User: What surface does this 63-residue minibinder cover on small ribosomal subunit protein uS8?

Target: MNLSDPVANMLTSIRNANMRGYKTVIFPYSVFKWQICKKLVGNNFLSQCWYDDKNRNIKVDIKYANQNSRIHQIKKISKPSQHIHWQVAELKKNCRGRGFYFISTPFGLLTHREALAKNQGGKIIFFIS

Starting binder: GGGPEEEEEADNREYAELVRDYLAGSAKLDLSKYSPENRRIIEAVRAEYRAFLAEYERRRAAQ

Computed backbone of the complex, before any changes:
């Protein structure tokens, strides 16, 4: 139950829309959601995002390649009561499968691949595959 | 309740916590160990997060 976690609800809505083949998802704005959406666009999981200032909403377009979506799973990992920090060794060990962990690092929010390239660990925020 | 303003405030509380934790850890970094380009990136992230936190705290004080 994610009634108190609107970011987790946004990620679920994106996954559900992707499963249904919808192009567009709209949800209420927050800075936290906006930062995540920009990273998803920059990593080619979403084709674009924009802020609808009139309605104070974020709109995102889901990226599809041929008949295949880029999104199979998306889940928020961070919670106010749960902080998971992985050092570089833990990133290498735990991030061996398909998908991308998004990690708060000294360089901002990065994928685990970007973090490893900078030899940085960090706090795990969400996962997408 | 759970209107859009309350949901945004819940997100802002969580993000402010993440930003405070980031800034505390970032303040301990020895920047001399980073390339000039990487230092510039870290400083930009710090500035962005400090600006968010300052505005967040200002709005809470005005409420």
């Amino acid at each position: 139950m994610n009634l108190s976690d609107p970011v987790a609800n946004m990620l679920t809505s994106i996954r559900n829309a992707n499963m249904r083949g919808y192009k567009t998802v709209i949800f209420p704005y927050s800075v936290f959601k906006w930062q995540i959406c920009k990273k998803l666009v920059g990593n080619n999981f979403l084709s674009q995002c924009w802020y609808d200032d009139k309605n104070r909403n974020i709109k995102v377009d889901i990226k599809y390649a041929n008949q295949n979506s880029r999104i199979h799973q998306i889940k928020k990992i961070s919670k106010p009561s749960q902080h998971i920090h992985w050092q570089v060794a833990e990133l290498k060990k735990n991030c061996r499968g398909r998908g991308f962990y998004f990690i708060s690092t000294p360089f901002g929010l990065l994928t685990h691949r970007e973090a490893l390239a900078k030899n940085q660990g960090g706090k795990i925020i969400f996962f997408i595959s | 309740g759970g209107g859009p303003e309350e949901e945004e405030e819940a997100d802002n509380r969580e993000y402010a916590e993440l930003v405070r934790d980031y800034l505390a850890g970032s303040a301990k970094l020895d920047l001399s160990k980073y390339s000039p380009e990487n230092r510039r990136i870290i400083e930009a992230v710090r500035a962005e997060y400090r600006a968010f936190l300052a505005e967040y705290e200002r709005r809470r004080a005005a409420q």

Expert: It covers hydrophobic patches bordered by charged residues. Binder helix 1 lies across target P6, V31 and F32, while the following loop and helix 2 gather around target P106 and F107. All structures and outcomes here are computed predictions, untested by experiment. Each trial is compared with the baseline, the best design so far.

User: What do E7->L and E48->K do?

Expert: Computed binding goes down. L7 keeps the contact with target P6, and K48 gains a hydrogen bond to target Q35. Binder D21 loses its salt bridge to target K123, but the cause of the decline is unclear.

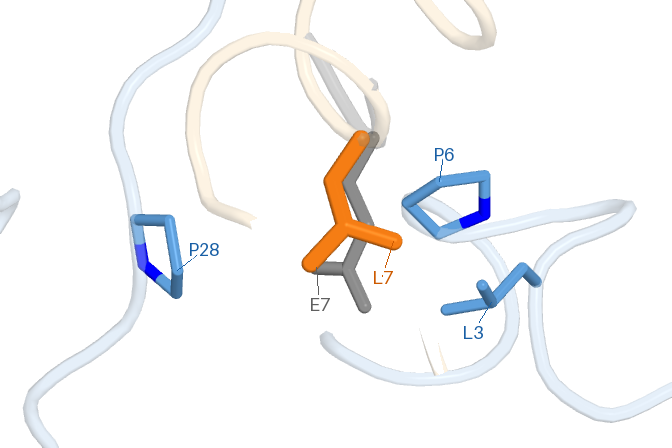
E7->L beside target L3, P6 and P28, with the old side chain gray, the new one orange and target residues blue. Only one of the repeated predictions is pictured each time, with dashes for its possible hydrogen bonds; the text goes by what most predictions agree on, which may be fewer bonds.

User: And D11->A, I41->E and Y56->F?

Expert: This is expected to be a much weaker binder. In helix 1, alanine gives up D11's hydrogen bond to target S30 and salt bridge to target K33. That may outweigh E41's new bridge to target K118. Position 56 makes no lasting contact either way.

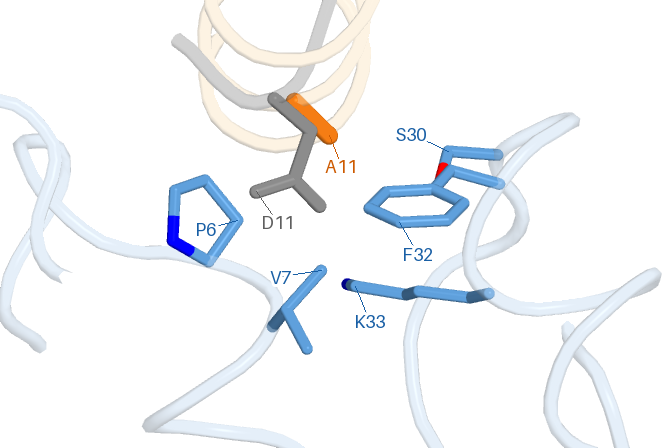
D11->A with target P6, S30 and K33.

User: What about E8->N, Y34->M and I42->H?

Expert: They are predicted to weaken binding sharply. The original residues touch target S30, R56, P106 and F107, but the variant cannot be placed reliably, so its contacts offer no explanation.

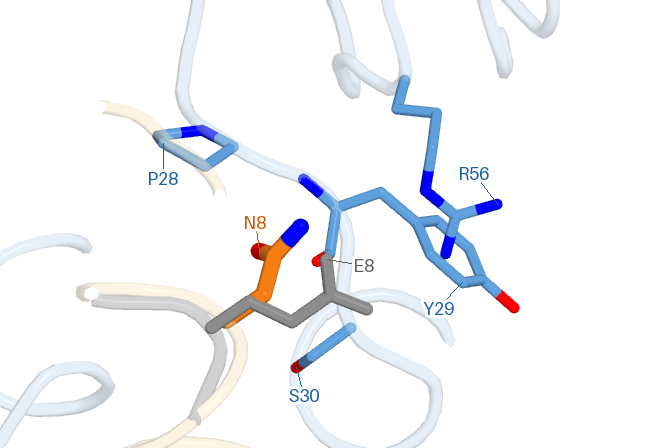
E8->N near target S30 and R56.

User: How do E14->Q and N38->D fare?

Expert: Computed binding falls steeply. Q14 hydrogen-bonds to target D5, removing a like-charge pairing, but loses the salt bridge to target K76 and contact with target F32 and P80. D38's new bridge to target K118 apparently cannot compensate.

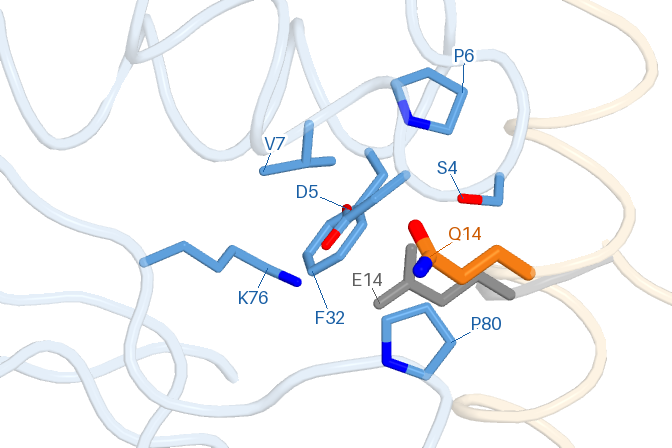
E14->Q among target D5, F32, K76 and P80.

User: What follows from G3->S, N12->D and G25->R?

Expert: Computed binding goes up, and all three join the baseline. R25, late in helix 1, reaches target H85, resting against it and forming a hydrogen bond. S3 has no steady contact, and D12 only grazes target S30 and V31, so arginine is a plausible contributor, though not isolated. The gain comes despite binder D21 losing its bridge to target K123.

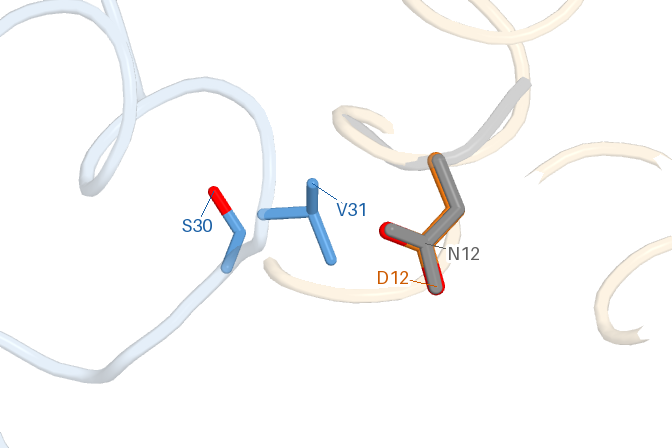
N12->D beside target S30 and V31.

User: What about D11->A with L18->I?

Expert: The pair is predicted to weaken binding greatly. A11 loses the polar bonds to target S30 and K33, while I18 keeps target F32 but exchanges target I125 for K123. Either change could contribute.

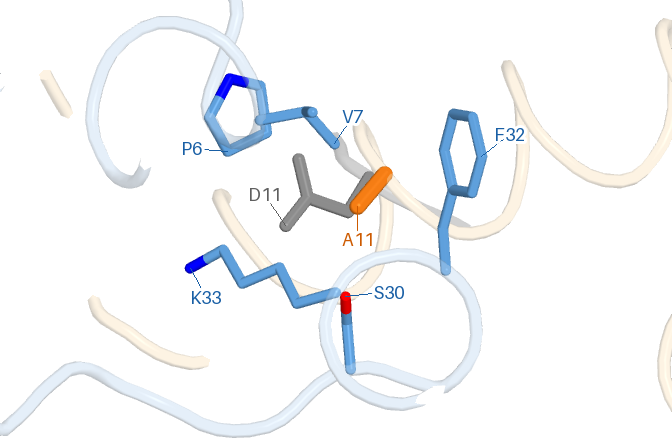
D11->A near target P6, S30 and K33.

User: And Y22->T with I41->E?

Expert: This is expected to be a stronger binder and becomes the baseline. The smaller T22 trades tyrosine's contacts with target P106 for a hydrogen bond to target S104, and binder S26 now meets that proline. E41 stays against target F107 and adds a salt bridge to target K118. Glutamate may suit this spot by offering both a carbon stem and a charged tip.

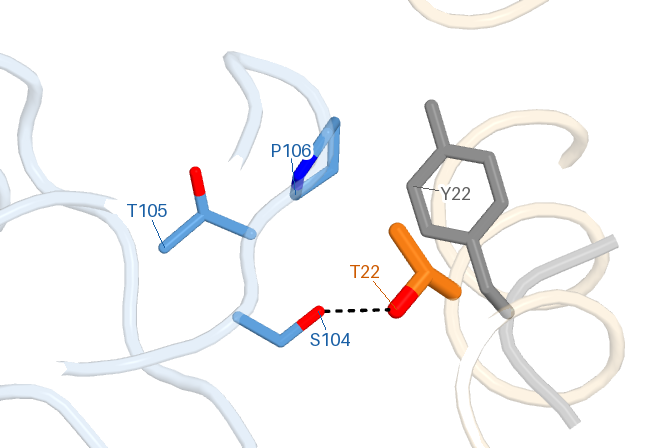
Y22->T with target S104, T105 and P106.

User: What do D12->N and L29->V do?

Expert: Computed binding is essentially unchanged, so the baseline stays. Position 12 still only brushes target V31, and the loop's V29 preserves contact with target P106. The earlier gain therefore seems not to depend on D12.

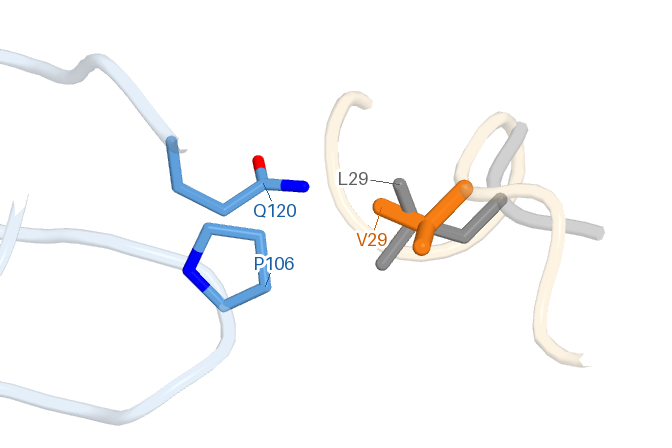
L29->V beside target P106 and Q120.

User: How about E8->I, E48->H and Y49->R?

Expert: Computed binding drops a long way. I8 loses the salt bridge to target R56, and H48 the hydrogen bond to target Q35. R49 bonds to target S104 and the T105 backbone, but binder T22 loses its own bond to that serine, suggesting competition.

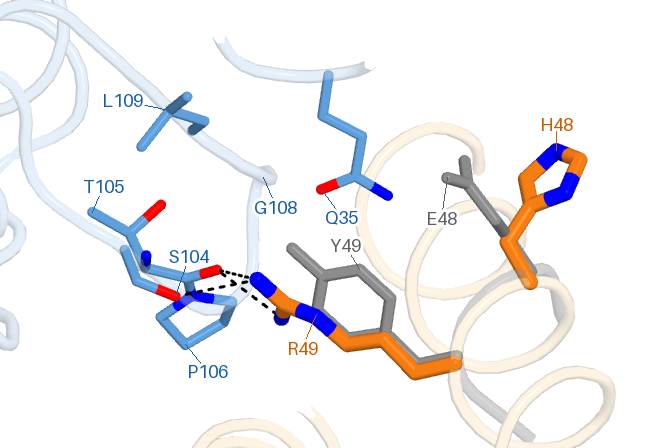
Y49->R and E48->H with target Q35, S104 and T105.

User: And E14->K with F52->L?

Expert: A weaker binder is expected. K14 leaves target F32, K76 and P80 for target S4, plausibly repelled by the target lysine. In helix 2, the smaller L52 retains little of phenylalanine's contact with target V31.

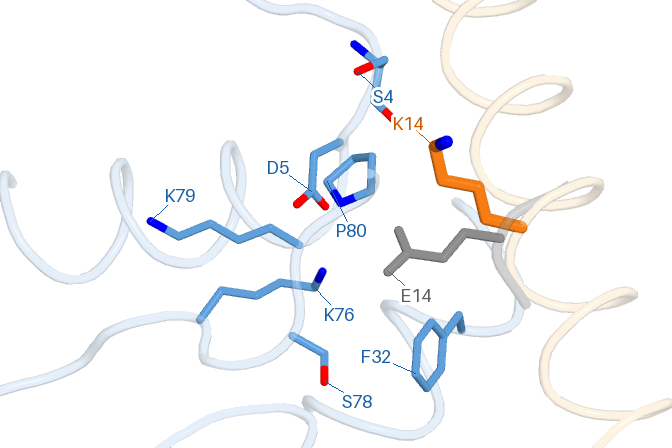
E14->K among target S4, F32, K76 and P80.

User: What happens with D11->N, I42->M and Y49->F?

Expert: Computed binding declines. Neutral N11 keeps the hydrogen bond to target S30 but not the bridge to target K33. M42 adds contact with target P106, and F49 remains marginal. Binder E17 and E48 also lose hydrogen bonds to target H83 and Q35, so the cost may be spread out.

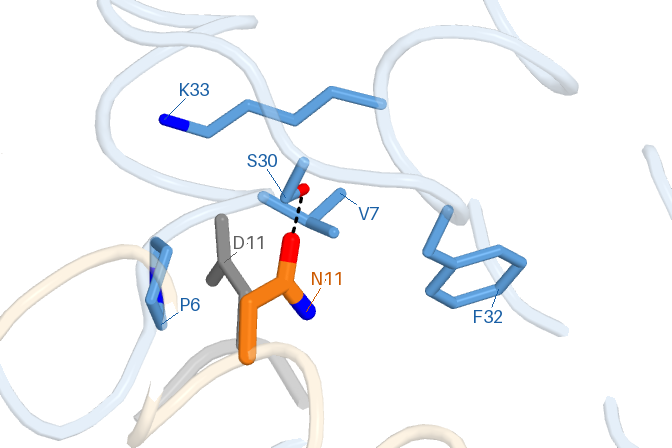
D11->N with target P6, S30 and K33.

User: What about E8->K and Y34->F?

Expert: Predicted binding holds level. K8 still touches target S30 without bridging to target R56, and F34 stays against target F107 without bonding to target Q120. Both polar links look dispensable here, although a new bridge from binder E7 to target K33 may compensate.

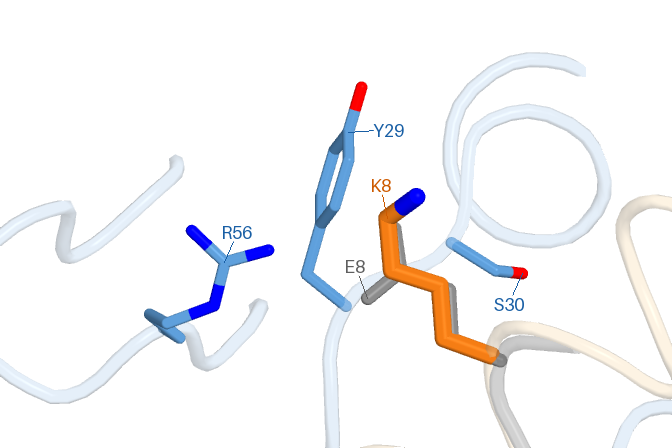
E8->K beside target Y29, S30 and R56.

User: And G1->K, P4->K and D11->L?

Expert: These are predicted to weaken binding severely. K1 has no stable contact, and K4 rests against target P28. L11 sits against target S30 and K33 without aspartate's polar bonds, perhaps shielding those groups from water while giving them no partner.

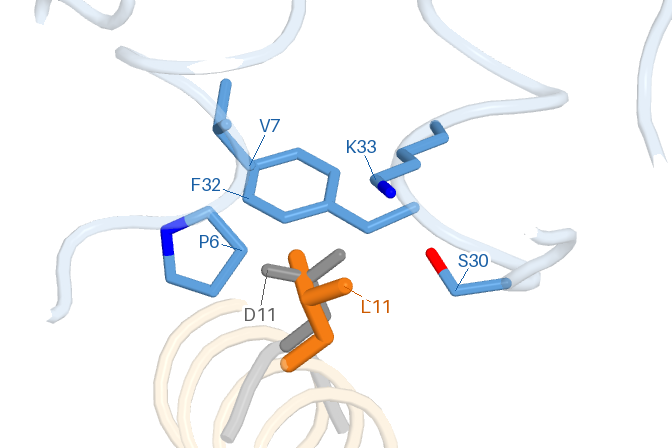
D11->L with target P6, S30 and K33.

User: How does D11->A fare with N38->D?

Expert: Computed binding stays about the same. A11 again loses its links to target S30 and K33, while D38 turns a hydrogen bond to target K118 into a salt bridge, possibly offsetting that. Both changes appear in earlier steep declines with other partners and baselines, and the contacts do not fully explain the difference.

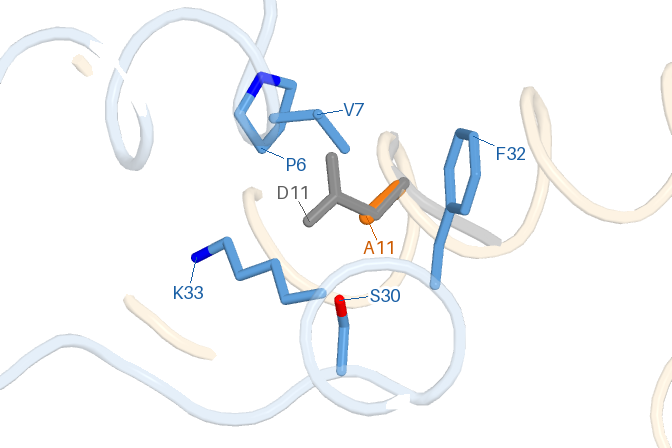
D11->A beside target P6, S30 and K33.

User: What about E8->K with E17->F?

Expert: This is expected to bind about as well as the baseline. F17 replaces a hydrogen bond to target H83 with ring contact, perhaps an even trade. The bridge to target R56 again disappears as binder E7 pairs with target K33.

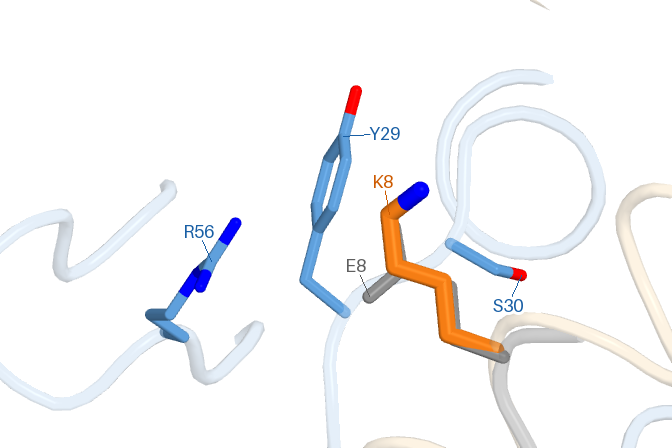
E8->K near target Y29, S30 and R56.

User: And A10->L, L18->V and T22->D?

Expert: Computed binding hardly moves. The shorter V18 loses target F32, S104 and I125, while L10 adds target S4 and D22 adds a bond to the target T105 backbone. Binder R25 shifts from target H85 to P106 and G121. Gains and losses may cancel.

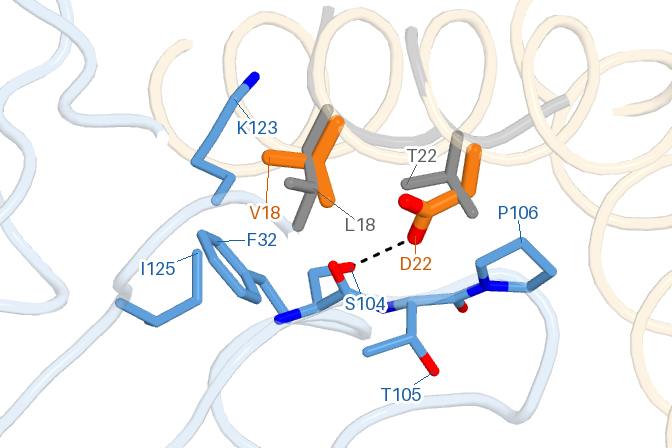
L18->V and T22->D with target F32, S104, T105, K123 and I125.

User: What do E8->D, E17->Y and R25->W do?

Expert: They are predicted to weaken binding. D8 keeps the bridge to target R56 but leaves target S30. Y17 lies against target H83, and W25 spreads over target H85, P106 and Q120 through G122. The hydrogen bonds to both histidines vanish, and broader contact apparently does not repay the losses.

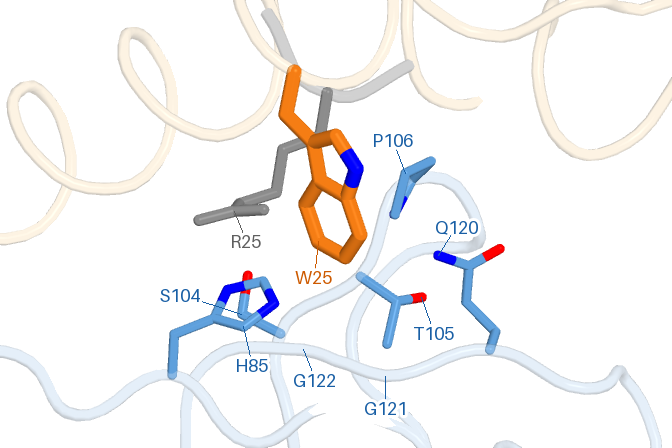
R25->W among target H85, P106, Q120, G121 and G122.

User: Which design comes out best overall?

Expert: The strongest predicted binder carries G3->S, N12->D, Y22->T, G25->R and I41->E.

Its sequence: GGSPEEEEEADDREYAELVRDTLARSAKLDLSKYSPENRREIEAVRAEYRAFLAEYERRRAAQ

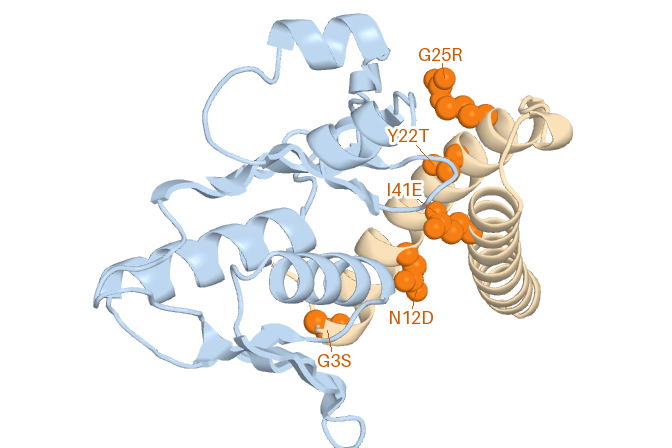
The final complex, with the target pale blue, the binder pale orange and side chains that differ from the start as orange spheres.

User: What does this target want from a binder?

Expert: The predictions favor hydrophobic contact edged with matched polar groups, though grouped changes leave individual roles inferred. Binder Y15, L18 and F52 cover target V31 and F32, while binder L29, Y34, I42 and V45 surround target P106 and F107.

Around these, they favor glutamate at binder position 14 for target K76 and at 41 for target K118, a small polar residue at 22 for target S104, and arginine at 25 near target H85. Aspartate is the safest choice at 11, facing target S30 and K33, although alanine is tolerated in one combination. Binder positions 12 and 29 accept similar side chains.

The predictions argue against removing the acid at 14, putting leucine at 11, crowding target S104 with arginine at 49, or trading the hydrogen bonds at both 17 and 25 for aromatic bulk.